Designing a binder for the Tir chaperone protein (CesT)

Target, CesT from Planctomycetota: MSVFAEQLSAYLDQSGLQYQQSDASDVFQMCFDSEHGINRVLVLVADDLLQIFTYPPNKVIEAHRLAIAHAVTRANFGLRIGQFELDVDDGELRYRIAVPLGDELPSSDVLDCLLPLGGAMVERYLPAFLSIIYGNEDVKLAIKAAEL

Starting binder: QKRRVNFEELFELIKEFDADDIELDYDGVSDEEFKEDIHAYRRFAYQELDKLEDEYENGKISEEEFYEKQKEIGKLFALLSRAVRRRERENQ

Folding the sequences together gives this model.
Amino acid sequence: MSVFAEQLSAYLDQSGLQYQQSDASDVFQMCFDSEHGINRVLVLVADDLLQIFTYPPNKVIEAHRLAIAHAVTRANFGLRIGQFELDVDDGELRYRIAVPLGDELPSSDVLDCLLPLGGAMVERYLPAFLSIIYGNEDVKLAIKAAEL
Amino acid sequence: QKRRVNFEELFELIKEFDADDIELDYDGVSDEEFKEDIHAYRRFAYQELDKLEDEYENGKISEEEFYEKQKEIGKLFALLSRAVRRRERENQ
Repeated sequence: MSVFAEQLSAYLDQSGLQYQQSDASDVFQMCFDSEHGINRVLVLVADDLLQIFTYPPNKVIEAHRLAIAHAVTRANFGLRIGQFELDVDDGELRYRIAVPLGDELPSSDVLDCLLPLGGAMVERYLPAFLSIIYGNEDVKLAIKAAEL
Repeated sequence: QKRRVNFEELFELIKEFDADDIELDYDGVSDEEFKEDIHAYRRFAYQELDKLEDEYENGKISEEEFYEKQKEIGKLFALLSRAVRRRERENQ
């Protein structure tokens, strides 16, 4: 287990979060309840990179992947930290934050901001994604509403 | 004070009409109350999606029923999206 993985484990323990840890890849998994369902959060500390992935409960069926790719592109253009990513081959949607590491993890104050950020962005944009997928709303208008 | 449409009343309207034919009226409602209503409708929509997915996975409804009910819930999201955009125009 890397020094970064040990530091991250200590942060999560002190924060009182429930998590599962894999020794094989320095991967930490946790689940957060939200209005839109359960988000799965993966935190990786490998290759001198901290990555935080947030996975909402839904996948995008093939028929809607081009529309959601357009929506993701619009949403990402204004984002300051992290981005949405869509796997067009299987429809998986996620939010990804990546931070290069020097000698130490970011401070606990920074981690407190980063860890919930993907869930907040999912909460902000998921209504637009669902209105596009199921409600046939225009992509530009849906994203505009999410950002107001 | 204007009449607010309750959740059941709105859900019945979206079964009969396209989202473009329905307009939520929040004239005279505070920004705080507007935001609370939008949140409440989103929670309702998410709960209906969860219930719908459980019914489909348990074989209680057909694939056609599942798809049609997803569209009804999607209309609700589209309607809320338009309400938010209309509110922004009125506040400019």

All structures and binding outcomes here are computed rather than measured.

1. The first variant mutates the binder's third helix: S to G at position 81 and R to I at 85. S81 hydrogen-bonds to target E137, while R85 salt-bridges E137 and contacts target L141 and A145. Does this hurt or help binding? Prediction: it helps. I85 packs against target L141, K144 and A145, G81 grazes A145, and binder R82 takes over the salt bridge. A hydrophobic side chain probably suits this largely nonpolar patch. This variant becomes the parent.

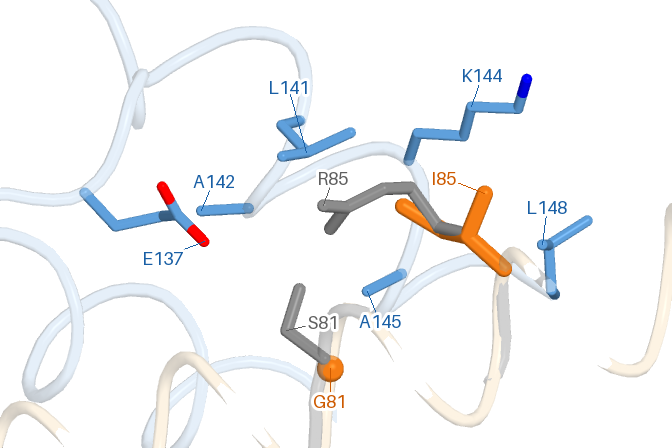
S to G at 81 and R to I at 85 near target E137, L141 and A145, with old side chains gray, new ones orange and target residues blue. Throughout, dashed lines are the polar contacts of just the one model drawn; the discussion ignores those that don't recur across predictions.

2. Next come Y to Q at position 46, L to W at 49, V to I at 84 and E to I at 88. In helix 2, Y46 touches target E35, H36, L126 and L130, and L49 touches target Y134. V84 and E88 meet target L148. Does the binder attach better? Prediction: no, far less well. No reliable bound arrangement emerges. Losing the ring at 46 or crowding 49 could be responsible.

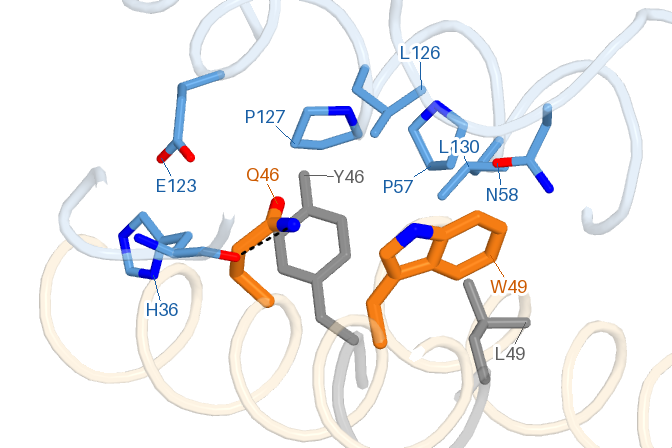
Y to Q at 46 and L to W at 49, near target H36, L126 and L130.

3. Take R to Q at position 42 and I to V at 73. R42 rests on target P127, and I73 makes no lasting target contact. Is binding unchanged? Prediction: no, it goes down. Q42 still meets P127 and V73 stays clear, so the contacts do not explain the decline.

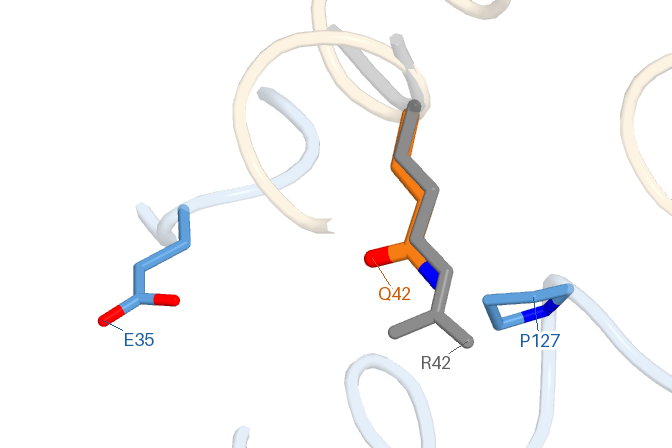
R to Q at 42, beside target E35 and P127.

4. Consider K to R at position 75 and F to H at 77. K75 grazes target G135, while F77 lies against target P127, L130 and S131. What verdict describes the effect on binding? Prediction: decline. Both keep their partners, though binder R43 loses target E35. The more polar histidine may suit this mostly nonpolar surface less well.

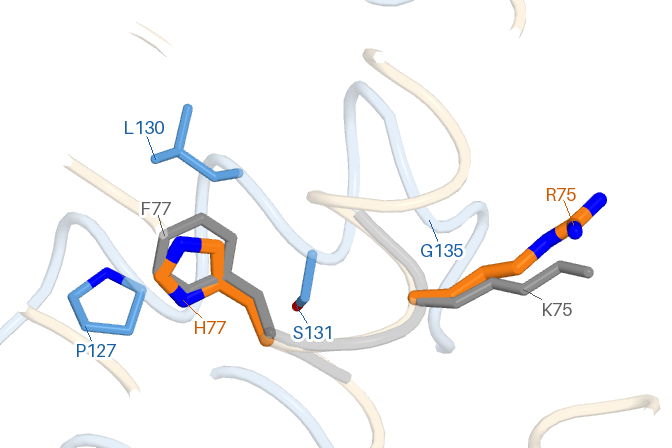
K to R at 75 and F to H at 77, with target P127, L130, S131 and G135.

5. This variant combines H to K at position 39, R to L at 42, A to V at 78 and E to V at 88. The old residues touch target E35 (lightly), P127, E137 and L148, respectively. Should the combination be avoided? Prediction: yes, binding drops sharply. K39 loses contact and V78 moves to target S131 and G135. Binder Y46, L49 and I85 each lose a partner, suggesting a generally looser fit.

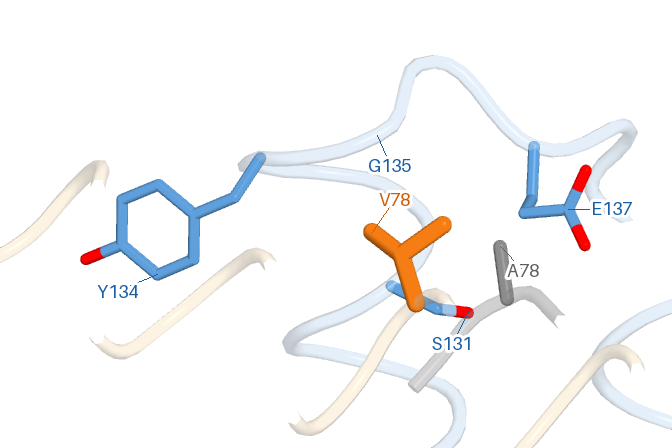
A to V at 78, among target S131, G135 and E137.

6. Now try L to M at position 49 and I to A at 85. L49 contacts target Y134, and I85 covers target L141, K144 and A145. Does the binder hold on as well? Prediction: no, far less well. M49 switches to target L130, and A85 only brushes target A145 and L148. Lost hydrophobic packing probably outweighs binder R42's new salt bridges to target E35 and E123.

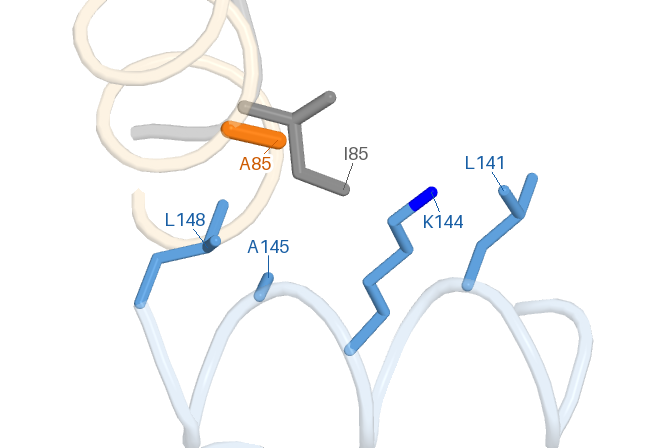
I to A at 85, facing target L141, K144, A145 and L148.

7. Here the mutations are Y to F at position 46, L to G at 49, G to S at 81 and E to D at 88. Y46 spans target E35, H36, L126 and L130, while the others touch target Y134, A145 (lightly) and L148, respectively. Do they hurt or help? Prediction: they hurt greatly. F46, S81 and D88 keep those partners, but G49 loses Y134. Glycine removes packing and can destabilize a helix, making it a likely cause.

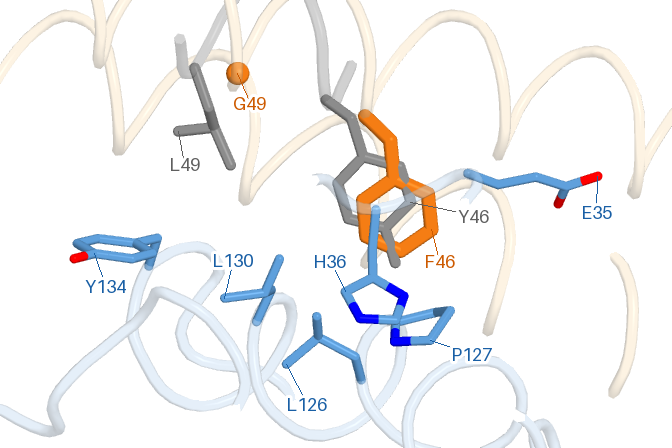
Y to F at 46 and L to G at 49, near target H36, L126, L130 and Y134.

8. Take R to K at position 43, L to I at 49, F to W at 77 and I to V at 85. R43 meets target E35, L49 target Y134, F77 the target's P127 patch and I85 its L141 patch. Is attachment better? Prediction: no, much worse. W77 and V85 keep their partners, but the binder shifts, K43 and I49 lose contact, and binder Y46 leaves target L126 and L130. Shape seems to matter even among similar side chains.

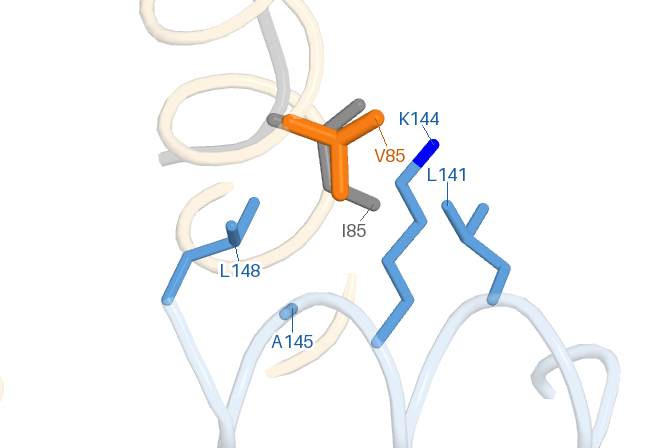
I to V at 85, against target L141, K144 and A145.

9. Next are L to A at position 10, A to E at 40, K to S at 71 and V to K at 84. L10 and A40 have no lasting target contact, K71 grazes target Y134, and V84 touches target L148. Is binding unchanged? Prediction: no, it goes up. K84 keeps L148 and hydrogen-bonds to target A145's backbone, and S71 brushes target Y134 and G135. Binder R42 gains a salt bridge to target E35 as R43 lets go. The new polar contacts may explain the gain, though no mutation is isolated. This variant becomes the parent.

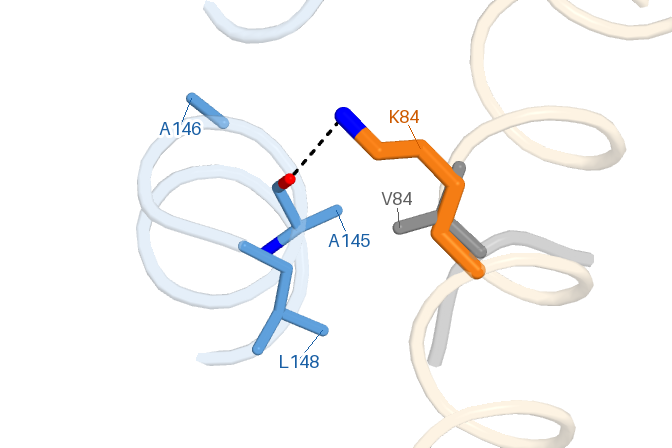
V to K at 84, near target A145, A146 and L148.

10. Consider R to Q at position 42, E to Q at 48, L to I at 52 and A to V at 78. R42 contacts target E35 and P127, A78 meets target E137, and the others lack steady target contacts. What is the effect on binding? Prediction: negligible. Q42 loses the salt bridge, while V78 adds target S131 and G135, perhaps compensating. The parent stays.

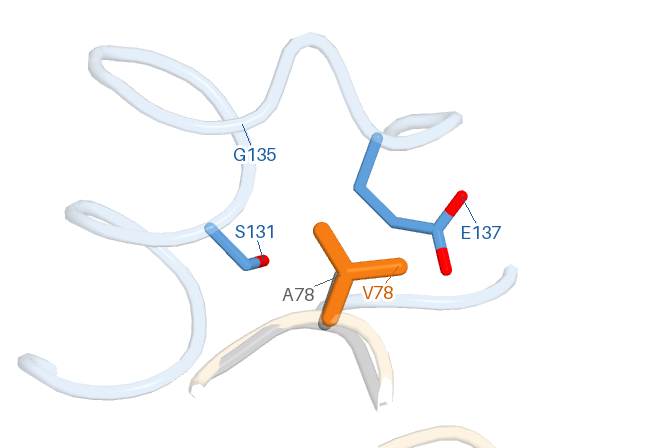
A to V at 78, with target S131, G135 and E137.

11. Try G to R at position 74 and I to S at 85. G74 lightly touches target L130, S131, Y134 and G135, while I85 covers target L141, K144, A145 and L148. Should this pair be avoided? Prediction: yes, binding drops steeply. The complex has no dependable placement. Arginine probably cannot fit where glycine sits so close, and serine gives up hydrophobic bulk.

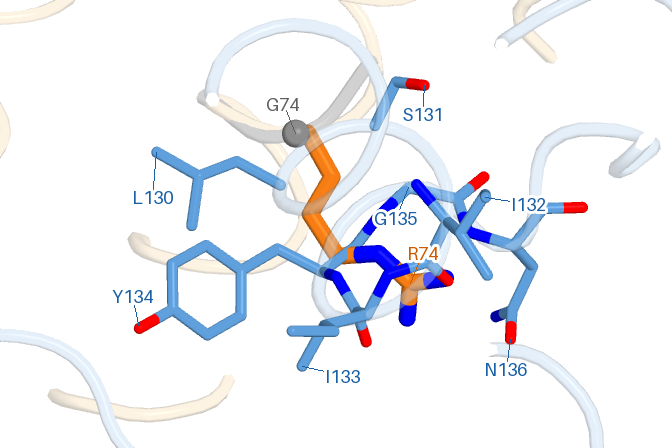
G to R at 74, laid onto the parent's pose near target L130, S131, Y134 and G135.

12. This variant has Y to F at position 46, K to R at 75, F to I at 77 and R to K at 82. Y46 and F77 share target L130 among their partners, K75 grazes target G135, and R82 salt-bridges target E137. Does it hold on as well? Prediction: no, far less well. R75 and K82 keep their contacts, but F46 trades target E35 for P127, and I77 loses L130. Weakened aromatic packing is a plausible reason.

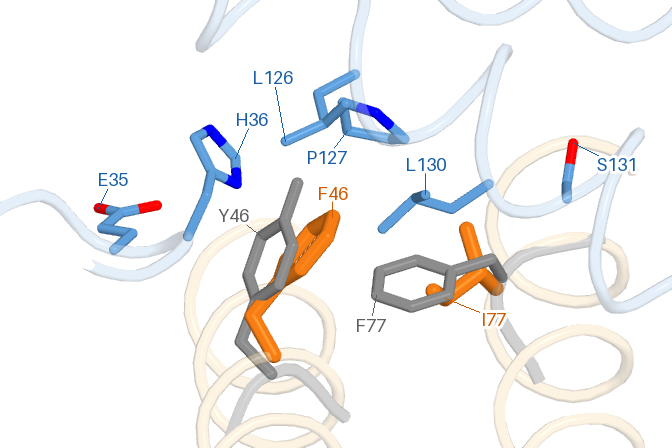
Y to F at 46 and F to I at 77, near target E35, P127 and L130.

13. Take R to H at position 82 and R to K at 89. R82 pairs with target E137, while R89 sits near the like-charged target K144. Does this hurt or help? Prediction: neither. H82 hydrogen-bonds to E137 and packs against it, apparently an adequate substitute, and K89 makes no lasting contact.

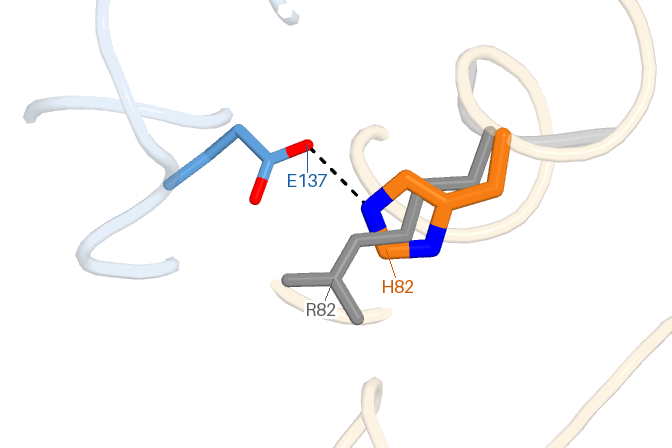
R to H at 82, beside target E137.

14. Now come R to H at position 42 and R to E at 89. R42 contacts target E35 and P127, and R89 neighbors target K144. Is attachment better? Prediction: no, about as before. H42 keeps only P127, binder R43 takes over the E35 salt bridge, and E89 pairs with K144. Exposed salt bridges often add little, which may apply here.

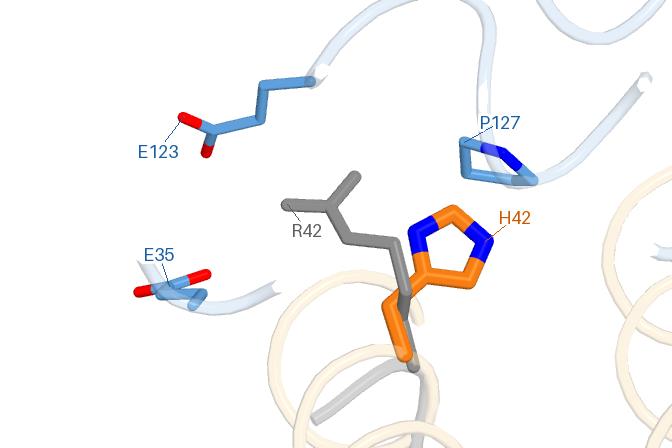
R to H at 42, near target E35, E123 and P127.

15. Consider Q to A at position 70 and K to Q at 75. Q70 rests on target Y134, and K75 grazes target G135. Is binding unchanged? Prediction: yes, essentially. Both contacts persist and binder F66 also reaches Y134, so neither original side chain seems essential.

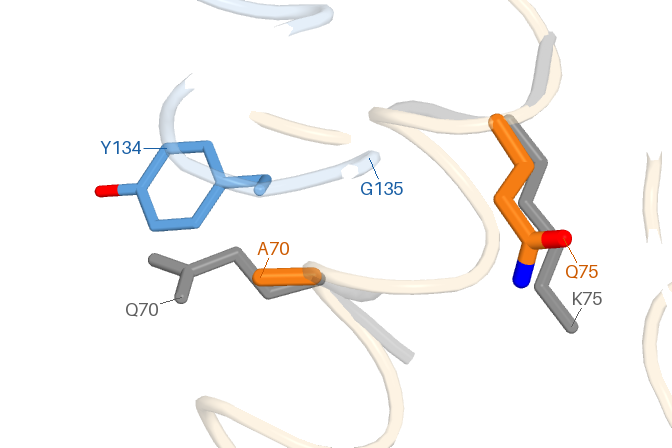
Q to A at 70 and K to Q at 75, beside target Y134 and G135.

16. Try R to I at position 43 and E to D at 88. R43 brushes target E35, and E88 touches target L148. What verdict sums up the effect on binding? Prediction: neutral. I43 packs against E35 and D88 still reaches L148, suggesting that both positions are tolerant.

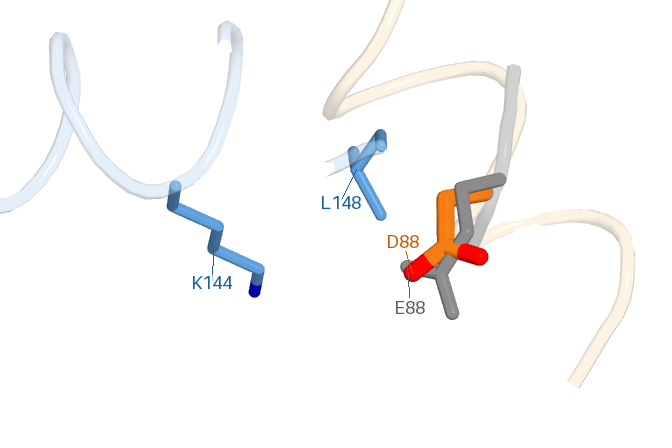
E to D at 88, near target K144 and L148.

The best design is variant 9, which includes variant 1's mutations and is predicted to bind far better than the start: QKRRVNFEEAFELIKEFDADDIELDYDGVSDEEFKEDIHEYRRFAYQELDKLEDEYENGKISEEEFYEKQSEIGKLFALLGRAKIRRERENQ

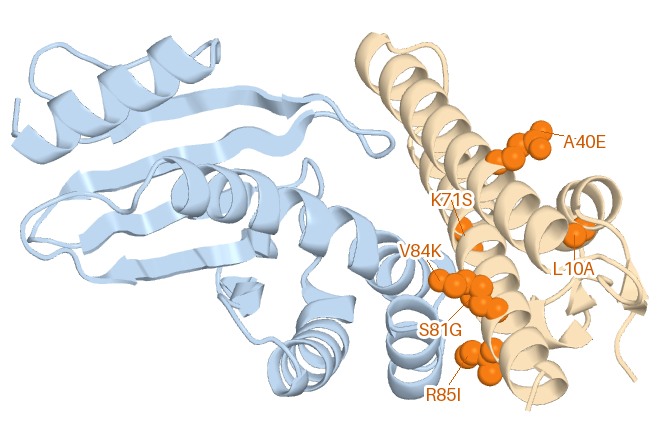
The final complex, with the target pale blue, the binder pale orange and the changed side chains as orange spheres.

The predictions favor two largely hydrophobic anchors. Binder Y46 and F77 cover the target surface around L126, P127 and L130, with L49 against target Y134. Binder I85 covers target L141, K144, A145 and L148. Around these, the favored design has K84 reaching target A145's backbone and a hydrogen-bond donor at 82 for target E137. Binder positions 43, 70, 88 and 89 appear more forgiving, and position 42 gives mixed results.

The predictions argue against shrinking I85, replacing Y46, L49 or F77, or putting bulk at G74. Because mutations always come in groups, each of these preferences remains an inference.